# Antibody Fv substitutions against the CUB domain of SpAN

The target was the CUB domain of protein SpAN from Strongylocentrotus purpuratus.

Target sequence: CSYRFTEMTGEITSPNYPSNYEDNTACVYEIEGPYGSTIELTFLDMEIETETLCRYDAVEVRKDDINSIGEKFCGNTLPPVQISSSNQMMVSFTSDPSITRRGFKATYVII

Starting Fv, with each chain numbered sequentially: VH: EVKLVESGGGLGQPGGSLRLSCATSGFTLSDHIMNWARQPPGKALEWLGFIRSKFSNYTTEYSASVKGRFTISRDNSQGILYLQMNTLRAEDSATYYCARLFTPEDDYWGQGTSVTVSS VL: DVLMTQTPLSLPVSLGDQASISCRFSQSLLDDYGDSYLEWYLQKSGQSPKLLIYKVSNRVSGVPDRFSGSGSGTDFTLKISRVEAEDLGVYYCFQALQLPLTFGGGTKLEIK

The two are predicted to dock like this:
């Protein structure tokens, strides 16, 4: 799945949230504000398959250069607030062929 | 294309030091967690440690067998991963591998470099 | 640290045989939800390891379906339904659920 957000505030969730996400999911959430703005992403809930290297299911946040890989998060610990360096942020959610959890819920504000 | 090439292996002396290099290409080294592992001749693979990406300020973790003696570092501008091996012991004789374990479909290992520590 | 015991250490086979390799943990390898994250690697002679199976039963792309993984908790099995020459080498189980990351002791699959 693929979503594009341009409103000044909004909410993003994994598919089916708060029910478990599906296997083999690949979703992209593009957030774009006006030129010169920044984006603040706040995670409210996180329950994603855990593993020491986050090699399986993960949320990736690209906040500095959306063409470069960003930080991956998995497990149950809320990521810290993500603040973009530009008017663009990309959140990607991927799941593999097995084992699913509730997923994530986050809100964003374009500043 | 992702490539990992280890070098710097050879003969070491007990109590001495060696520094191994892992030349990386096809990706931005600073973005990735990087691992070192070894395999003594005829024995099992052993994970040694990893260095985290820029997103975790390049923090490191080590196995108990090498903690305090080995140090993982990186030169992000040259794309080179290092393993500094100090206080060498005979049991450090092994083939040493660097690895990028990113996803199951993106699991890359180098070809290894051999270290022999003679008494 | 989790102790991982592979059996057998050496498994001589004829081509076309079924092979079965076990990995046992000293305690359950489970996350907070009771799920297991065991992986299997194959290392052919003179080569670096290659990942075959992750999360107990998922095959990496390009791994033939004659490879299958099963198990839970403390006991895991890798089966090869019809061994081919390219399958020979040493198999390792591997876990990355907790630090330190650990490999099993290895099982050498070789021709009788």
């Amino acid at each position: 799945c693929s979503y594009r957000f341009t409103e000044m505030t909004g909410e993003i969730t994994s598919p089916n949230y708060p029910s478990n996400y599906e296997d083999n999911t690949a979703c992209v959430y593009e957030i774009e504000g006006p030129y010169g703005s920044t984006i603040e992403l706040t995670f409210l809930d996180m329950e994603i398959e855990t593993e020491t290297l986050c090699r399986y299911d993960a949320v990736e946040v690209r906040k500095d250069d959306i063409n470069s890989i960003g930080e991956k998060f998995c497990g149950n610990t809320l990521p810290p607030v993500q603040i973009s360096s530009s008017n663009q942020m990309m959140v990607s959610f991927t799941s593999d062929p097995s084992i699913t959890r509730r997923g994530f819920k986050a809100t964003y504000v374009i500043i | 294309e992702v490539k990992l090439v280890e070098s710097g292996g050879g003969l070491g002396q007990p109590g001495g030091s060696l520094r191994l290099s892992c030349a990386t290409s096809g990706f931005t080294l600073s973005d990735h967690i990087m691992n070192w592992a070894r395999q003594p001749p005829g024995k099992a693979l052993e994970w040694l440690g990893f260095i985290r990406s820029k997103f975790s300020n390049y923090t490191t973790e080590y196995s108990a067998s090498v903690k305090g003696r080995f140090t993982i570092s990186r030169d992000n501008s040259q794309g080179i991963l290092y393993l500094q091996m100090n206080t060498l012991r005979a049991e450090d004789s092994a083939t040493y591998y660097c690895a990028r374990l990113f996803t199951p479909e993106d699991d890359y290992w180098g070809q290894g470099t051999s270290v022999t520590v003679s008494s | 640290d989790v102790l991982m015991t592979q059996t057998p250490l050496s498994l001589p086979v004829s081509l076309g045989d079924q092979a079965s390799i076990s990995c046992r943990f000293s305690q359950s390898l489970l996350d907070d939800y009771g799920d297991s994250y065991l992986e299997w690697y194959l290392q052919k002679s003179g080569q670096s390891p290659k990942l075959l199976i992750y999360k107990v039963s998922n095959r990496v792309s390009g791994v033939p379906d004659r490879f299958s993984g099963s198990g839970s908790g403390t006991d895991f099995t890798l089966k090869i339904s019809r061994v081919e020459a390219e399958d020979l080498g040493v198999y390792y189980c591997f876990q990355a659920l907790q630090l330190p990351l650990t490999f099993g002791g290895g099982t050498k699959l070789e021709i009788k």

All structures, and all verdicts on whether binding went up, went down or held steady, were computed rather than measured.

## Alanine, phenylalanine and glutamate in place of heavy-chain Phe55, Leu101 and Asp107

This mutant had alanine in place of heavy-chain Phe55, phenylalanine in place of Leu101 and glutamate in place of Asp107, and it scored below the starting design. Originally, Phe55 in CDR-H2 lay against the target's Gly70 and Glu71. In CDR-H3, Leu101 rested on the target's Leu53, while Asp107 only grazed its Arg55. The mutant could not be placed on the target reliably, so its contacts were unknown and no single substitution could be blamed.

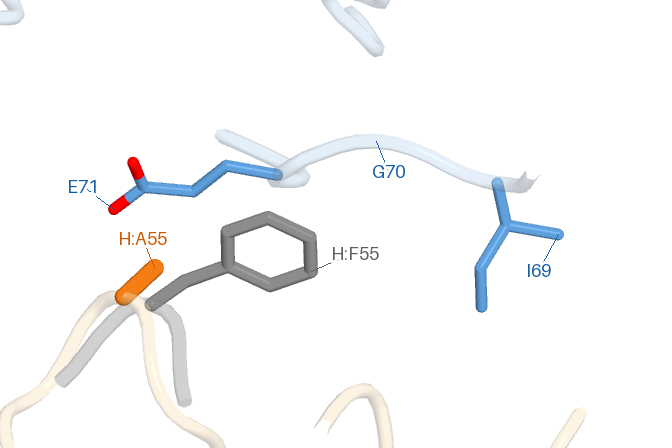
Alanine in place of heavy-chain Phe55, laid onto the earlier pose near target Ile69, Gly70 and Glu71, with the old side chain gray, the new one orange and the target blue. These views use one predicted model apiece and draw its polar contacts as dashes; the text follows the consensus of the predictions, so the two can differ.

## Aspartate in place of light-chain Tyr33

With aspartate in place of light-chain Tyr33, predicted affinity fell sharply. This CDR-L1 tyrosine had hydrogen-bonded to the target's Glu47 and Asn76 and leaned against its Glu47 and Arg101. No dependable pose emerged for the mutant, but chemistry suggested a reason: aspartate is too short to replace the ring, and its negative charge would be unwelcome near Glu47.

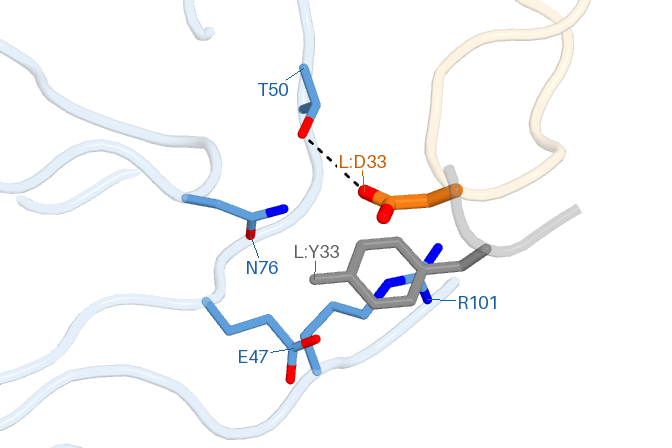
Aspartate in place of light-chain Tyr33, with target Glu47, Thr50, Asn76 and Arg101.

## Glutamate in place of heavy-chain Asp107

On its own, glutamate in place of heavy-chain Asp107 was predicted to be harmless, with no clear gain. The extra methylene group turned a marginal contact with the target's Arg55 into a salt bridge. That arginine already paired with light-chain Glu39, so a second acidic partner may have had little to add. The starting design remained the running best.

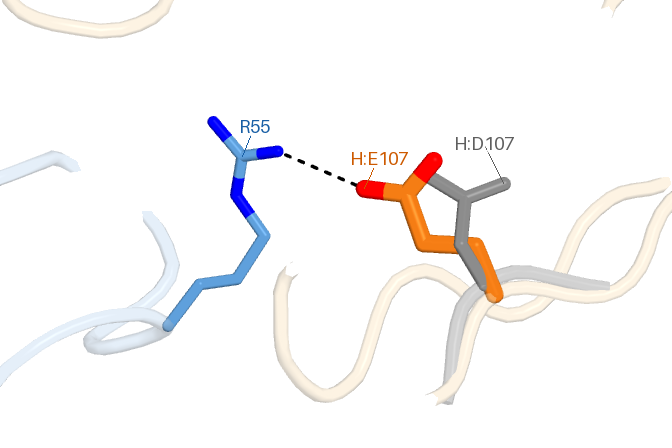
Glutamate in place of heavy-chain Asp107, with target Arg55.

## Threonine in place of heavy-chain Phe55, arginine and glutamine in place of light-chain Tyr37 and Asn58

Threonine in place of heavy-chain Phe55, together with arginine in place of light-chain Tyr37 and glutamine in place of light-chain Asn58, had a strongly negative predicted effect. Besides the Phe55 contact, this disturbed two light-chain sites. Tyr37 in CDR-L1 had sat against the target's Glu49, Tyr56 and Ile99 and hydrogen-bonded to its Arg101, while Asn58 in CDR-L2 had bonded to its Ser98. The mutant's pose was too uncertain to show which change mattered.

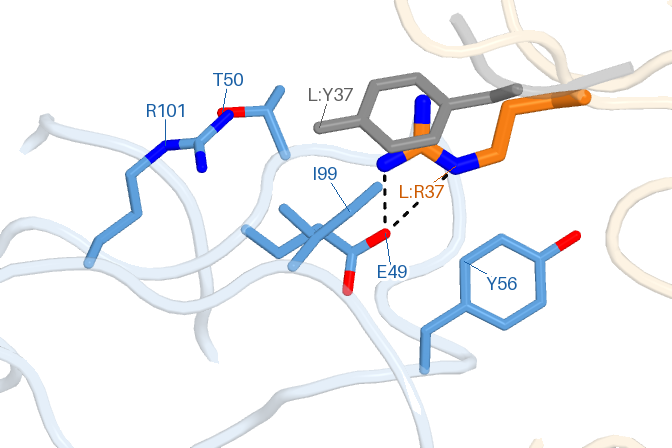
Arginine in place of light-chain Tyr37, with target Glu49, Thr50, Tyr56, Ile99 and Arg101.

## Proline in place of light-chain Leu38

Predicted affinity rose with proline in place of light-chain Leu38. Neither residue touched the target consistently, so contacts did not explain the gain. This CDR-L1 position lay between two that did bind, Tyr37 and Glu39, and proline's restricted backbone may have helped position them. The mutant became the running best, and Pro38 was carried forward.

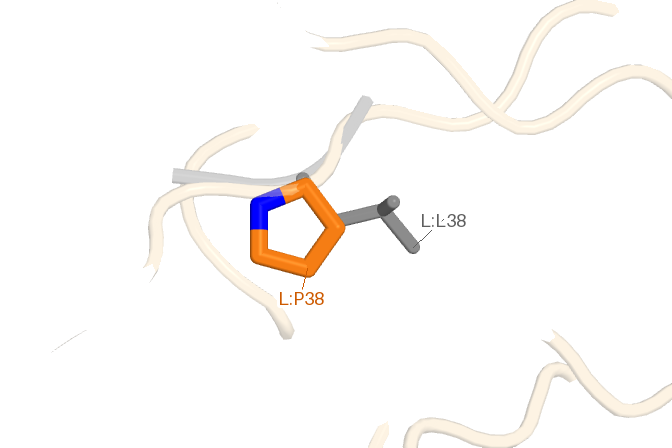
Proline in place of light-chain Leu38, with no target residue near enough to be drawn.

## Lysine in place of light-chain Tyr37

A mutant with lysine in place of light-chain Tyr37 scored about level with the running best. Lysine kept the contacts with the target's Glu49 and Tyr56, formed a salt bridge with Glu49 and hydrogen-bonded to the backbone of Thr50. It gave up the tyrosine's contact with Ile99 and its bond to Arg101, and light-chain Lys55 no longer packed against the target's Asp96. Gains and losses apparently cancelled, and the tyrosine stayed.

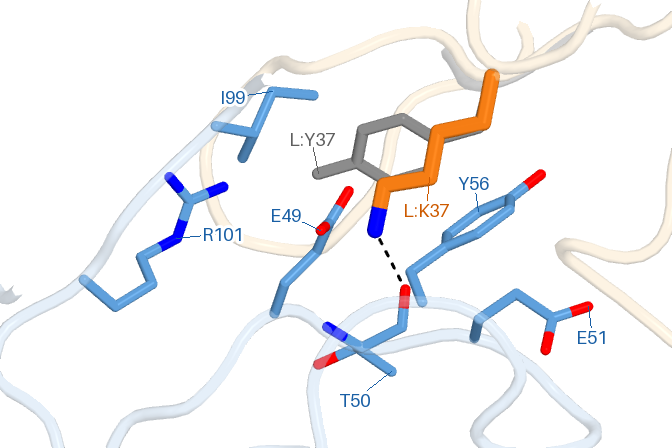
Lysine in place of light-chain Tyr37, with target Glu49, Thr50, Glu51, Tyr56, Ile99 and Arg101.

## Asparagine and alanine in place of heavy-chain Asp31 and Phe55, glycine in place of light-chain Ala96

Combining asparagine in place of heavy-chain Asp31, alanine in place of heavy-chain Phe55 and glycine in place of light-chain Ala96 was predicted to weaken binding. All three positions kept their partners. Asn31 in CDR-H1 still touched the target's Ile69, Ala55 still met its Gly70 and Glu71, and Gly96 in CDR-L3 preserved the backbone hydrogen bonds to its Thr52. Less buried surface or a looser CDR-L3 could have been responsible, but the contacts did not settle it.

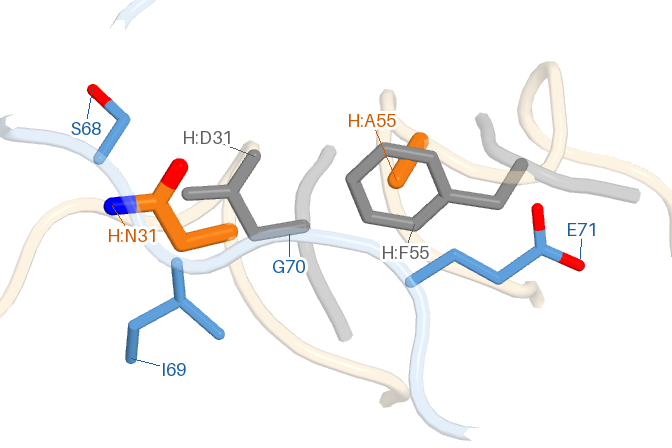
Asparagine and alanine in place of heavy-chain Asp31 and Phe55, with target Ser68, Ile69, Gly70 and Glu71.

## Alanine in place of heavy-chain Phe55

Tested alone, alanine in place of heavy-chain Phe55 scored far below the running best. Where the ring had covered the target's Gly70 and Glu71, the alanine made a backbone hydrogen bond to Glu71 and touched Phe73 and Pro80. These new neighbors pointed to a shifted pose. In this background the ring may have helped seat the heavy chain, although alanine had stayed at the original patch in the preceding mutant.

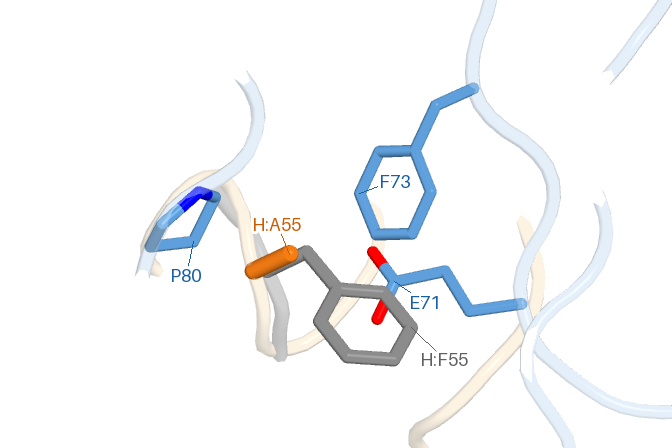
Alanine in place of heavy-chain Phe55, with the old binder laid onto the new pose, near target Glu71, Phe73 and Pro80.

## Tyrosine in place of heavy-chain Phe55, glutamine and isoleucine in place of light-chain Glu39 and Leu97

The predicted effect of tyrosine in place of heavy-chain Phe55, glutamine in place of light-chain Glu39 and isoleucine in place of light-chain Leu97 was strongly negative. Tyr55 kept the ring's contacts and added a hydrogen bond to the backbone of the target's Ile69, and Ile97 in CDR-L3 retained the backbone bond to its Thr52. Gln39 in CDR-L1 hydrogen-bonded to the target's Arg55 and Tyr56 but, being neutral, could not keep the salt bridge with Arg55. Light-chain Tyr33 also lost its bond to the target's Asn76. The missing charge pair was a plausible cause, though it was never tested separately.

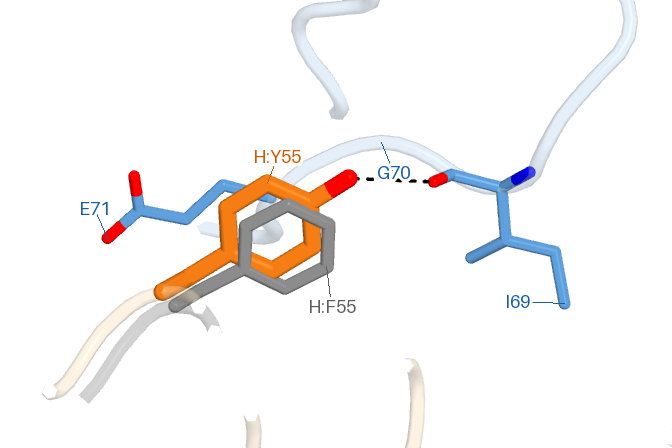
Tyrosine in place of heavy-chain Phe55, with target Ile69, Gly70 and Glu71.

## Alanine, phenylalanine and glutamate in place of heavy-chain Phe55, Leu101 and Asp107

Alanine in place of heavy-chain Phe55, phenylalanine in place of Leu101 and glutamate in place of Asp107 were tried again, now alongside light-chain Pro38, and were predicted to strengthen binding. Ala55 stayed on the target's Gly70 and Glu71, Phe101 lay against its Leu53, and Glu107 just brushed its Arg55, which the aspartate had not steadily reached in this background. Light-chain Leu101 also gained a contact with Leu53. Meanwhile, light-chain Tyr33 lost its bond to the target's Asn76, light-chain Asp35 its salt bridge with Arg101, and light-chain Tyr37 its contact with Tyr56.

Fuller hydrophobic enclosure of Leu53 may have outweighed those losses, but no one substitution could be credited. Since the same trio had scored below the starting design when the light chain still had Leu38, its value appeared to depend on the background. All three were carried forward in the new running best.

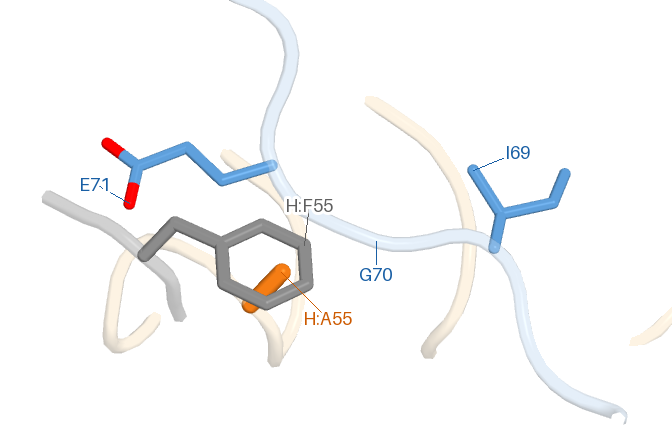
Alanine in place of heavy-chain Phe55, with target Ile69, Gly70 and Glu71.

## Histidine in place of light-chain Asn58

Histidine in place of light-chain Asn58 was predicted to be very harmful. The hydrogen bond to the target's Ser98 survived, but light-chain Tyr37 lost its bond to the target's Arg101, and light-chain Lys55 stopped packing against its Glu49 and Ser98. The bulkier ring may have kept its own bond at the cost of displacing nearby residues.

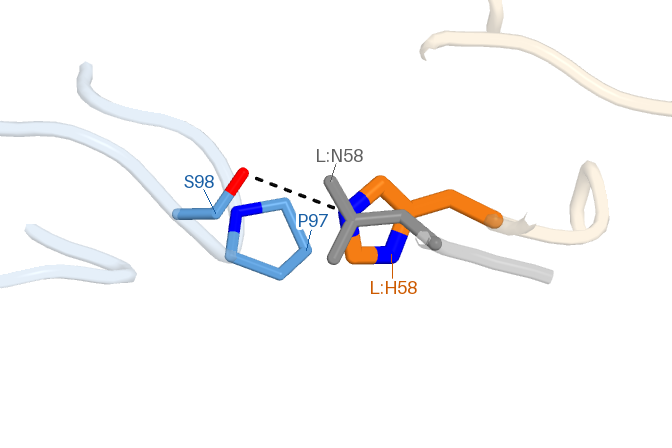
Histidine in place of light-chain Asn58, with target Pro97 and Ser98.

## Lysine in place of light-chain Tyr37

When lysine in place of light-chain Tyr37 was tested on the newer running best, predicted affinity fell. As before, lysine reached the target's Glu49, Tyr56 and Thr50 backbone while abandoning Ile99 and Arg101. Heavy-chain Phe102 gained a backbone bond to the target's Lys72, and light-chain Lys55 lost its packing against Ser98. The earlier even trade may have turned costly because light-chain Asp35 no longer paired with Arg101, leaving more resting on the tyrosine's bond.

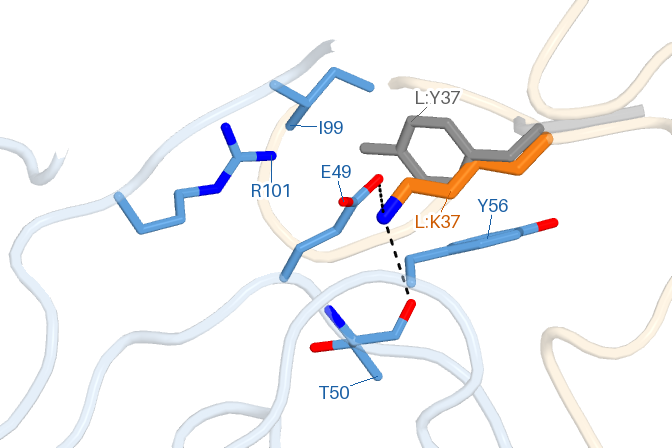
Lysine in place of light-chain Tyr37, with target Glu49, Thr50, Tyr56, Ile99 and Arg101.

## Serine in place of light-chain Asp32

Serine in place of light-chain Asp32 brought a large drop in predicted affinity. Both residues only skimmed the target's Asn76. Neighbors in CDR-L1 actually gained contacts: Tyr33 with the target's Glu47, Asp35 with its Arg101 and Tyr37 with its Glu49. Light-chain Leu101, however, lost touch with the target's Leu53. Asp32 may have helped shape the loop, but the contacts did not account for so large a drop.

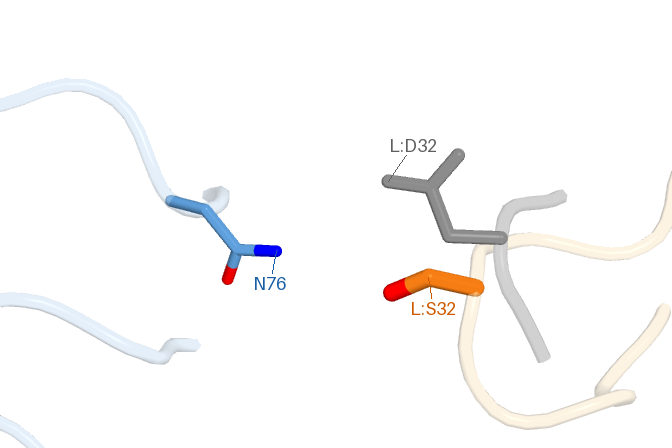
Serine in place of light-chain Asp32, with target Asn76.

## Arginine in place of light-chain Tyr54

With arginine in place of light-chain Tyr54, the mutant scored far below the running best. This framework tyrosine had rested on the target's Tyr56 and Pro97, whereas arginine kept only Tyr56. Heavy-chain Phe101 picked up a contact with the target's Arg55, and light-chain Leu101 again left its Leu53. A flat aromatic face probably suited these two target rings better than a flexible, charged side chain.

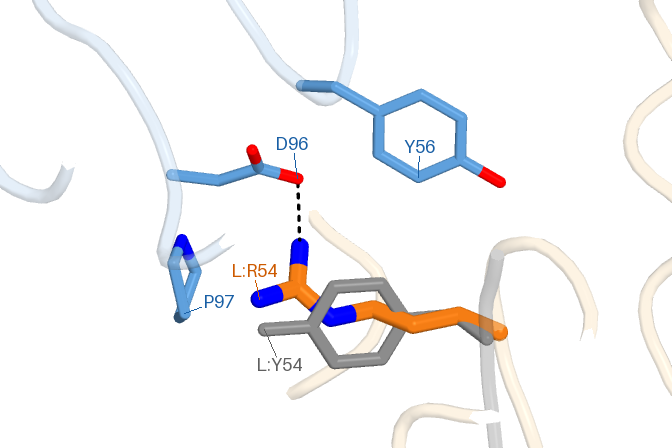
Arginine in place of light-chain Tyr54, with target Tyr56, Asp96 and Pro97.

## The overall best design

The best design had proline in place of light-chain Leu38, plus alanine, phenylalanine and glutamate in place of heavy-chain Phe55, Leu101 and Asp107. Its predicted affinity was far above that of the starting Fv, and its interface was modelled with moderate confidence.

Final sequence: VH: EVKLVESGGGLGQPGGSLRLSCATSGFTLSDHIMNWARQPPGKALEWLGFIRSKASNYTTEYSASVKGRFTISRDNSQGILYLQMNTLRAEDSATYYCARFFTPEDEYWGQGTSVTVSS VL: DVLMTQTPLSLPVSLGDQASISCRFSQSLLDDYGDSYPEWYLQKSGQSPKLLIYKVSNRVSGVPDRFSGSGSGTDFTLKISRVEAEDLGVYYCFQALQLPLTFGGGTKLEIK

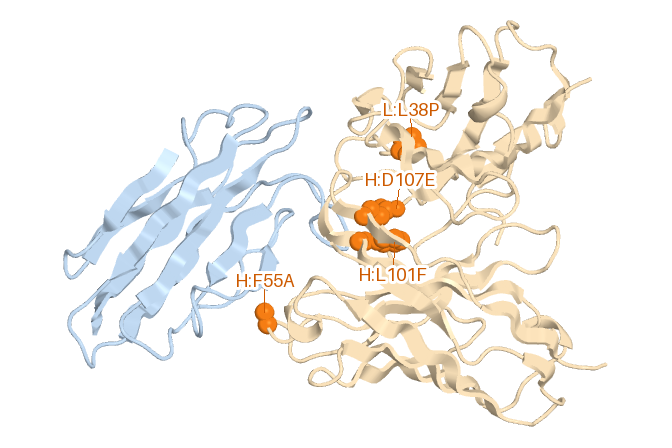
The whole final complex, with the target pale blue, the binder pale orange and side chains that differ from the start as orange spheres.

## What the predictions favored against this target

The favored design surrounded the target's Leu53 with hydrophobic side chains: heavy-chain Ile33, Phe50 and Phe101 and light-chain Leu101. The backbone of light-chain residues 96 to 98 hydrogen-bonded to the target's Thr52, and heavy-chain Phe102 covered its Ile69 and Lys72. Complementary charges came from light-chain Glu39, facing the target's Arg55, and light-chain Lys55, facing its Glu49 and Asp96, although several of these residues were never varied.

On the light chain, the predictions favored tyrosines at 33 and 37 around the target's Arg101, tyrosine at 54 against its Tyr56 and Pro97, and a compact asparagine at 58 for its Ser98. Proline at 38 and aspartate at 32 were also preferred, despite little or no direct contact.

The changes to avoid were charged replacements for those tyrosines, which at best broke even, histidine at light-chain 58, serine at light-chain 32 and possibly a neutral residue at light-chain 39. Alanine at heavy-chain 55 was favored only in company with heavy-chain Phe101 and Glu107 and light-chain Pro38, and was predicted to be very harmful when introduced singly.